# A minibinder against a Solirubrobacterales cupin

The surface covered by the binder combined flexible-looking loops with several strands, and offered charged groups, exposed backbone and nonpolar side chains. It belonged to a cupin domain-containing protein from Solirubrobacterales.

Target sequence: MTGFSTVNLLEIEDSTGDRAPGMEARFGRKHLNSRDLGVSLFRYAPNLRSPMAHSHREQEEAYVVVAGSGRVLLDDQVQDLHQWDVVRVAPEIVRAFEAGPNGLDIIAIGGPKPPEGDGVPGTAAWPDAQ

Starting binder, 78 residues: GFTKEEVEILKKLLGGVDIDAIVASESEDADIIHETLSVLVKAYKNGIPQPESIIFIRNVLKEDLEEAAEVFSEMVNP

Predicted structure:
Amino acid sequence: MTGFSTVNLLEIEDSTGDRAPGMEARFGRKHLNSRDLGVSLFRYAPNLRSPMAHSHREQEEAYVVVAGSGRVLLDDQVQDLHQWDVVRVAPEIVRAFEAGPNGLDIIAIGGPKPPEGDGVPGTAAWPDAQ
Amino acid sequence: GFTKEEVEILKKLLGGVDIDAIVASESEDADIIHETLSVLVKAYKNGIPQPESIIFIRNVLKEDLEEAAEVFSEMVNP
């Protein structure tokens, strides 16, 4: 592994393609050849909700709002998100996102990933609007 | 495994996908797929699952099991 690497996240292929209309997911870990860090870009069209909620067995994650606004569902609680908010999420907490009226772009940052995988699909229990 | 009721739920939600074949698969690639389908069934039983979820899962499951498993794994391991 070399001591440094650089990638432009917008130049990474969108892994969702036509499968998730209105969403982009660009995963940086393998493109950076990173041992310990996941760094990914997720973009959501206005009002779109994450197609999958998830949690982790071991990996703590943080999410940085770099554009737009929205909400994050954390287990059964909802928080508003504004640009430059950072959300730290303990592994066991189920998380999902909802874009606001102008869309939502976030950077997801993950820690070391176990060889056998770490992510666990979860259920998004969005409440009615508040 | 999935109950007969759960299989019928999946067939209702995921038209055009060979649910019987996917549910019966013993491939290691099927593990994340089965887990994802279990989540979808749970969402249905607790209310209407999100349209975004149904569209995504249906589209991914049109691919072979290895590719589908990779896509689902990436979505939960950013």

All structures and binding effects described here were computed, and none was measured. Each candidate was made from the working design, the best so far, and compared with it. Mutations always refer to the binder.

## F56L

Phe56, in binder helix 4, lay against the target's Arg19, Ala20, Pro51 and Met52. Against the working design, the F56L variant lost on predicted affinity. Leucine no longer reached Ala20, suggesting that the broad aromatic ring bridged these target loops better.

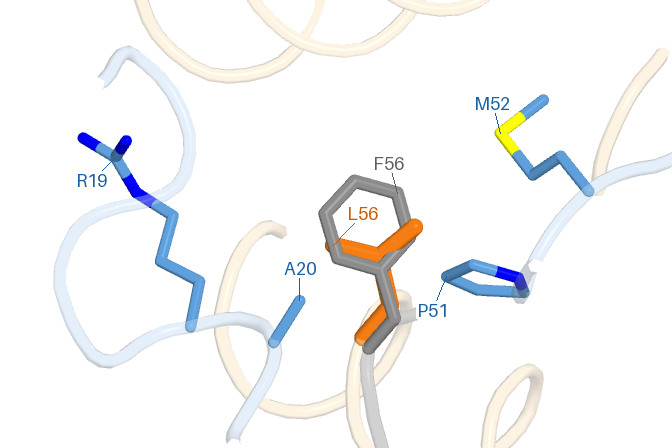
F56L beside target Arg19, Ala20, Pro51 and Met52, with the old side chain gray, the new one orange and target residues blue. Here and below, any dashes link polar atoms that lie close in one sampled model; the text counts only contacts that most of the models share.

## A43E

Ala43, in binder helix 3, only grazed the target's Thr123. What A43E did to predicted binding was strengthen it, and the mutation was kept. Glutamate rested on Thr123 and hydrogen-bonded to the backbone of target Ala124. Its longer reach probably outweighed the hydrogen bonds that binder Gln50 lost to target Ser50 and Trp126.

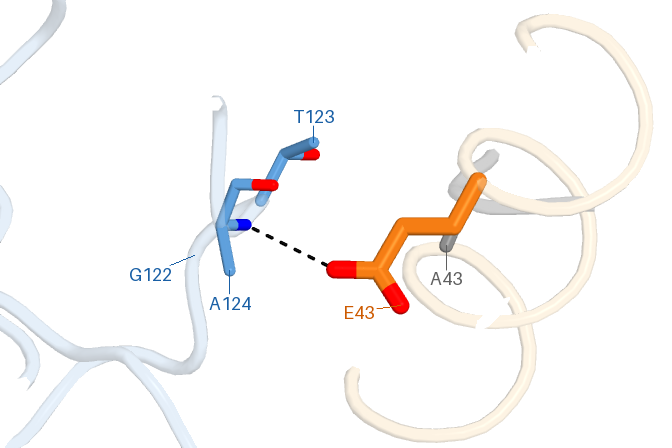
A43E with target Gly122, Thr123 and Ala124.

## V60R

Val60, in binder helix 4, sat against the target's Arg19. V60R in the binder greatly weakened modelled binding, and no reliable pose emerged. A long, positive side chain beside Arg19 could have caused both crowding and repulsion.

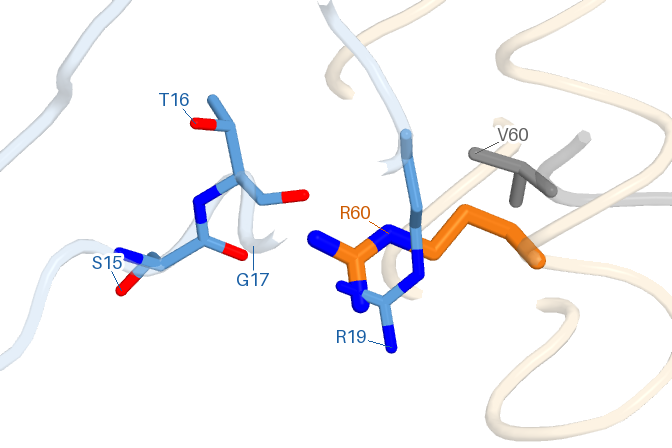
V60R overlaid on the earlier design's pose, with target Ser15, Thr16, Gly17 and Arg19.

## E35K

Glu35, in binder helix 3, leaned on the target's Pro121. The E35K variant roughly tied with the working design on predicted affinity and was not adopted. Lysine kept the proline contact, though it came near the like charge of target Arg57. The aliphatic stem common to both side chains apparently mattered more than the charge.

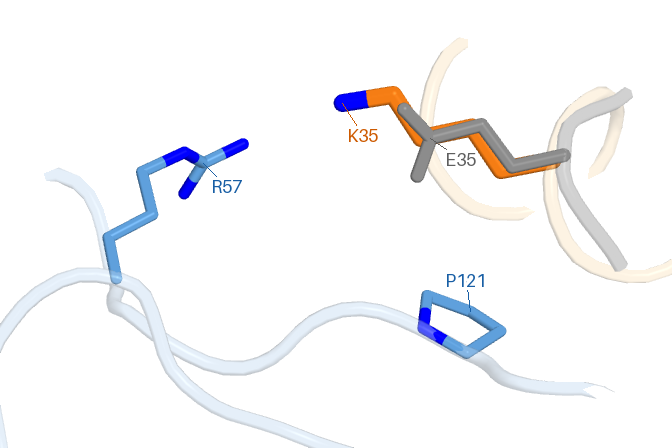
E35K with target Arg57 and Pro121.

## N59H

Asn59, in binder helix 4, touched the target's Arg19 and hydrogen-bonded to its backbone. The computed effect of N59H was to weaken binding sharply. Histidine still touched Arg19 but bonded to the backbone of target Asp18 instead, while binder Glu52 lost its contacts with target Pro51 and Gln130. The new hydrogen bond seemed a poor substitute for the original.

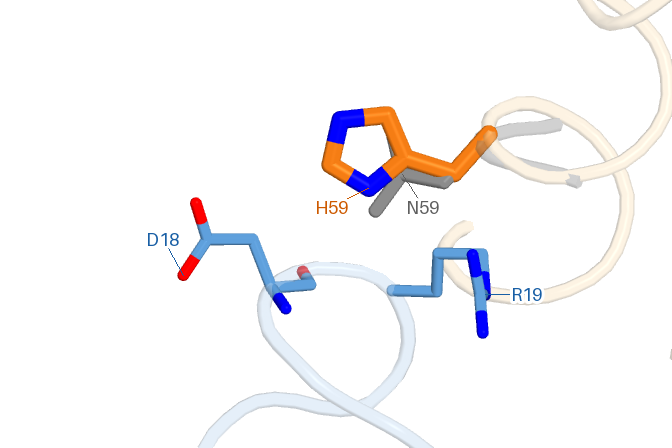
N59H with target Asp18 and Arg19.

## I48T/Q50E/V76I

The binder's loop residue Ile48 had no lasting target contact, and nearby Gln50 only brushed target Arg49, Ala124, Trp126 and Gln130. Val76, in helix 5, met target Met52, His54 and Gly119. Together, the mutations strengthened predicted binding, and all three were carried forward.

Thr48 stayed clear of the target. Glu50 formed a salt bridge with Arg49, lay against Trp126 and hydrogen-bonded to Gln130, while Ile76 extended its packing to target Val120 and Pro121. Either charge pairing or fuller packing could explain the gain, since no mutation was tested alone.

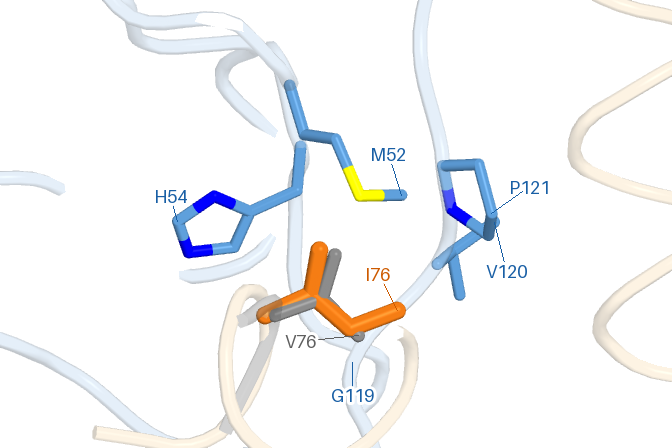
V76I with target Met52, His54, Gly119, Val120 and Pro121.

## V60Q

Binder Val60, still resting on target Arg19, was next replaced with a neutral polar residue. Against the working design, the V60Q variant lost heavily on predicted affinity. Glutamine hydrogen-bonded to Arg19, but that arginine lost its salt bridge with binder Glu63 and its packing with binder Phe56. As with arginine at position 60, a longer side chain probably disturbed an arrangement that compact valine allowed.

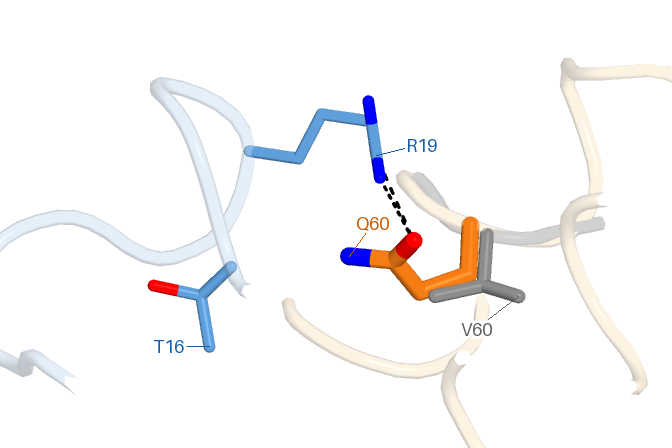
V60Q with target Thr16 and Arg19.

## E50K/S53H/V60I

Binder Glu50 paired with target Arg49 and contacted Trp126 and Gln130. Ser53, in helix 4, hydrogen-bonded to the backbone of target Pro51, and Val60 adjoined target Arg19. What this combination did to modelled binding was weaken it severely, leaving no trustworthy pose. Charge reversal beside Arg49 and added bulk at positions 53 and 60 were all plausible causes, but could not be separated.

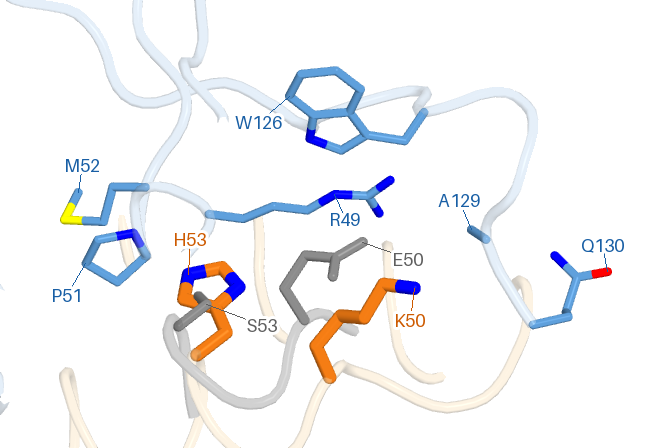
E50K and S53H with target Arg49, Pro51, Met52, Trp126 and Gln130.

## F72Y

Phe72, in binder helix 5, lay on the target's Met52. F72Y in the binder markedly weakened predicted binding. Tyrosine kept that contact, and binder Glu74 left target Phe27. The contacts did not explain so large a loss, although burying an unpaired hydroxyl could have been costly.

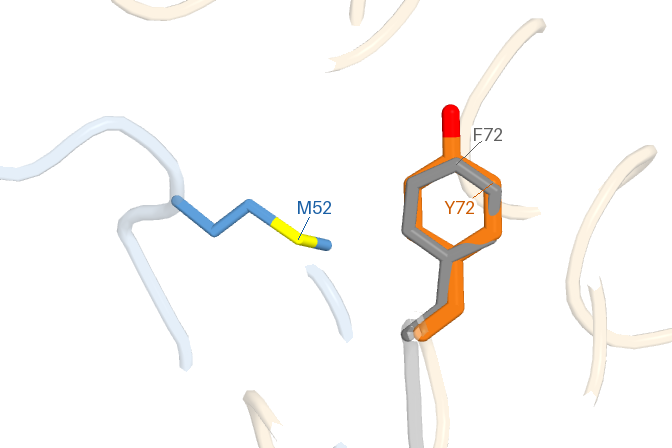
F72Y with target Met52.

## E43R/E52W/P78N

Binder Glu43 contacted target Thr123 and the Ala124 backbone. Glu52, in helix 4, lay along target Leu48 and Arg49, hydrogen-bonding to the Arg49 backbone and to Gln130. Terminal Pro78 nestled against target Phe27, Phe42, Glu61 and Ala108. This variant fell far behind the working design on computed affinity.

Arg43 and Trp52 made none of their predecessors' hydrogen bonds, though the tryptophan found new packing around target Pro21 and Pro51. Asn78 exchanged both phenylalanine contacts for hydrogen bonds to target residues including Ser40 and Glu61. Each position gave up something, so no single mutation could be blamed.

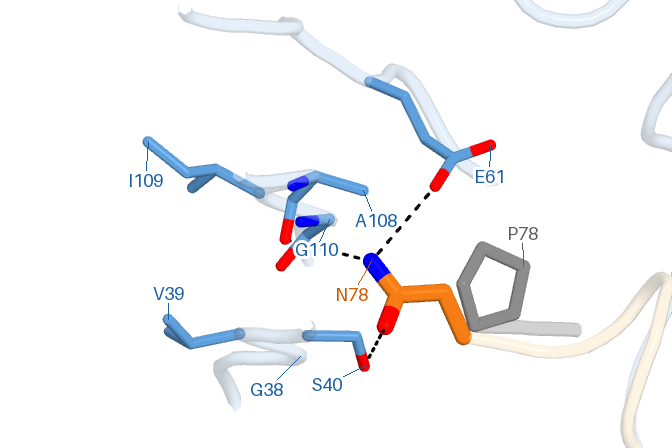
P78N with target Gly38, Ser40, Glu61 and Ala108.

## E74Y

Glu74, in binder helix 5, touched the target's Phe27. The predicted effect of E74Y was to weaken binding. Tyrosine touched the same residue and found no new partner, so the contacts left the decline unexplained.

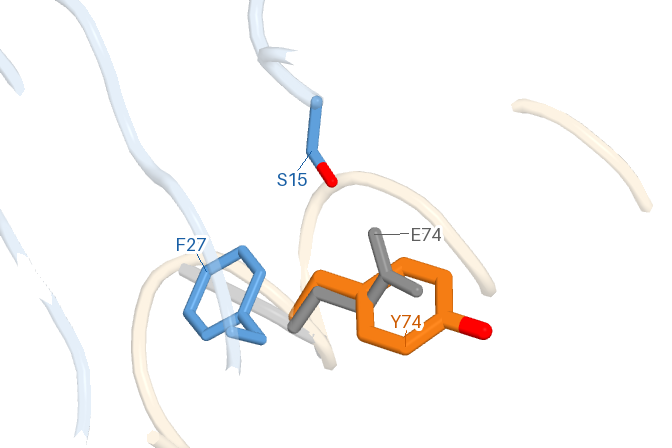
E74Y with target Ser15 and Phe27.

## N59V

Binder Asn59 still held its hydrogen bond to the target's Arg19 backbone. N59V in the binder greatly weakened computed binding. Valine touched Arg19, but its side chain could not hydrogen-bond, and binder Ile55 slipped off target Pro21. Taken with the histidine result, this pointed to the Arg19 backbone bond as an anchor for helix 4.

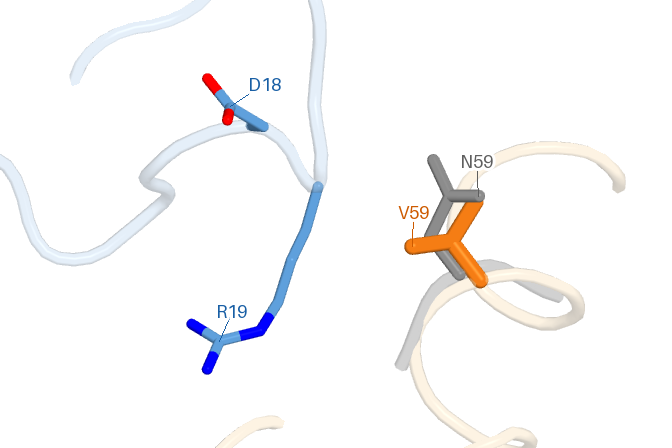
N59V with target Asp18 and Arg19.

## P78L

Binder Pro78 occupied the site lined by target Phe27, Phe42, Glu61 and Ala108. Against the working design, the P78L variant about tied on predicted affinity, and proline stayed. Leucine retained these neighbours, reached target Ile109 and bonded through its backbone to target Arg29. The loss of a backbone hydrogen bond from binder Asn77 to target Lys113 may have offset those additions.

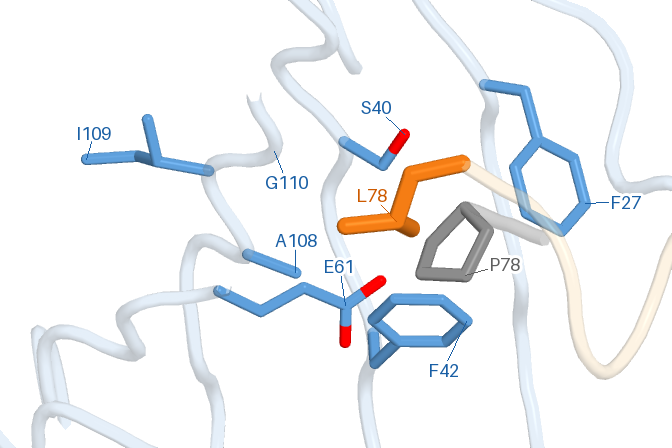
P78L with target Phe27, Phe42, Glu61, Ala108 and Ile109.

## P78F

Binder Pro78, in the same partly aromatic site, was then changed to phenylalanine. What P78F did to predicted binding was strengthen it, and the candidate became the working design. The ring kept proline's partners and added target His54, while binder Met75 gained contact with target Met52. Asn77 lost its bond to Lys113 here too, so the advantage over leucine probably came from a flat ring fitting among aromatic neighbours.

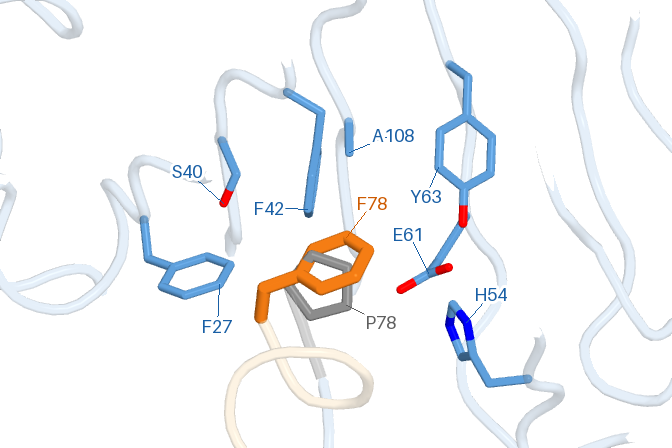
P78F with target Phe27, Phe42, His54, Glu61 and Ala108.

## K42E/N59D/E67K

Lys42, in binder helix 3, made glancing contact with target Thr123. Asn59 bonded to the target's Arg19 backbone, and Glu67, in helix 5, formed a salt bridge with the same arginine. These mutations in the binder sharply weakened modelled binding.

Glu42 gained a hydrogen bond to Thr123. However, Asp59, lacking asparagine's side-chain donor, lost the backbone bond, and Lys67 put a positive charge near Arg19. Both changes were likely liabilities, though their shares remained unknown.

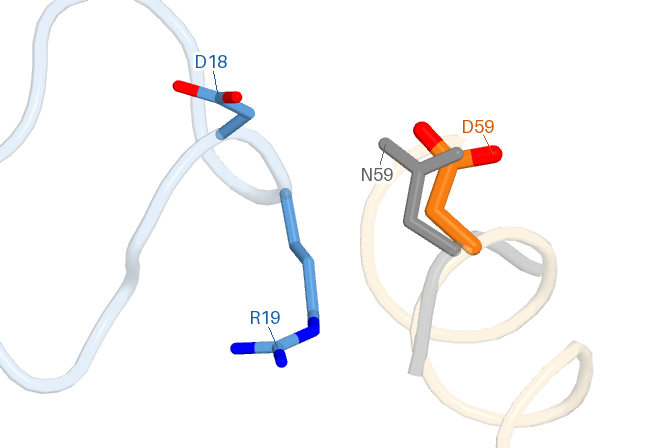
N59D with target Asp18 and Arg19.

## S53I/F56S/V60Y

Along binder helix 4, Ser53 bonded to the target's Pro51 backbone, Phe56 spanned target Arg19, Ala20, Pro51 and Met52, and Val60 flanked Arg19. Against the working design, this variant lost badly on predicted affinity and yielded no dependable pose. It removed a hydroxyl and a bridging ring while enlarging position 60, any of which might have unseated the helix.

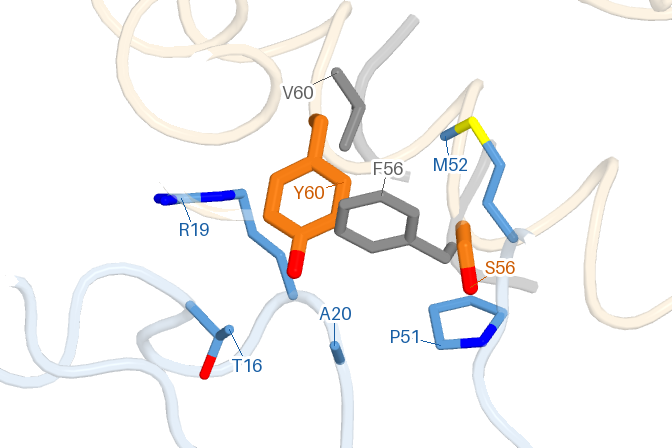
F56S and V60Y with target Thr16, Arg19, Ala20, Pro51 and Met52.

## What this target wants from a binder

The best design carried A43E, I48T, Q50E, V76I and P78F. Its predicted binding was far stronger than that of the starting binder, and its interface was modelled with confidence.

Final sequence: GFTKEEVEILKKLLGGVDIDAIVASESEDADIIHETLSVLVKEYKNGTPEPESIIFIRNVLKEDLEEAAEVFSEMINF

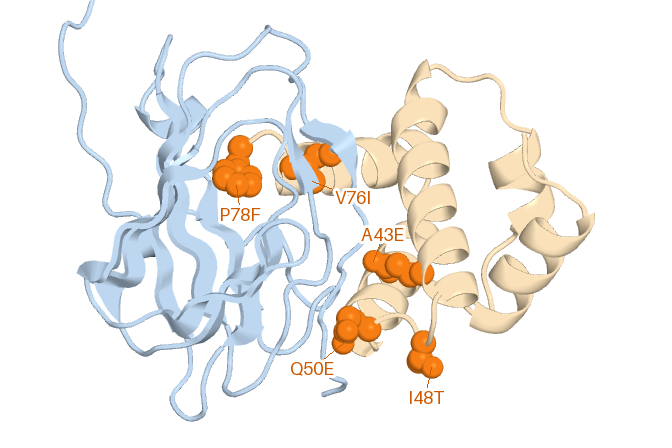
The final complex, with the target pale blue, the binder pale orange and side chains that differ from the start as orange spheres.

The predictions favored a closely fitted setting for target Arg19: binder Phe56 and compact Val60 for packing, Asn59 for the backbone hydrogen bond, and acidic Glu63 and Glu67 for salt bridges. Every candidate that altered position 56, 59 or 60 fared worse, even when it made a new hydrogen bond.

Elsewhere they favored glutamate at binder position 43, reaching the target's Ala124 backbone, and phenylalanine at 78, among target Phe27, Phe42 and His54. Glu50 beside target Arg49 and Ile76 beside target Pro121 were supported only as part of a group. Binder Glu52 and Ser53 supplied further hydrogen bonds to the target backbone but were never changed alone, and position 35 tolerated either charge.

The predictions argued against longer side chains at binder position 60 and tyrosine at 72 or 74. Less directly, they also discouraged positive charges near target Arg19 and Arg49.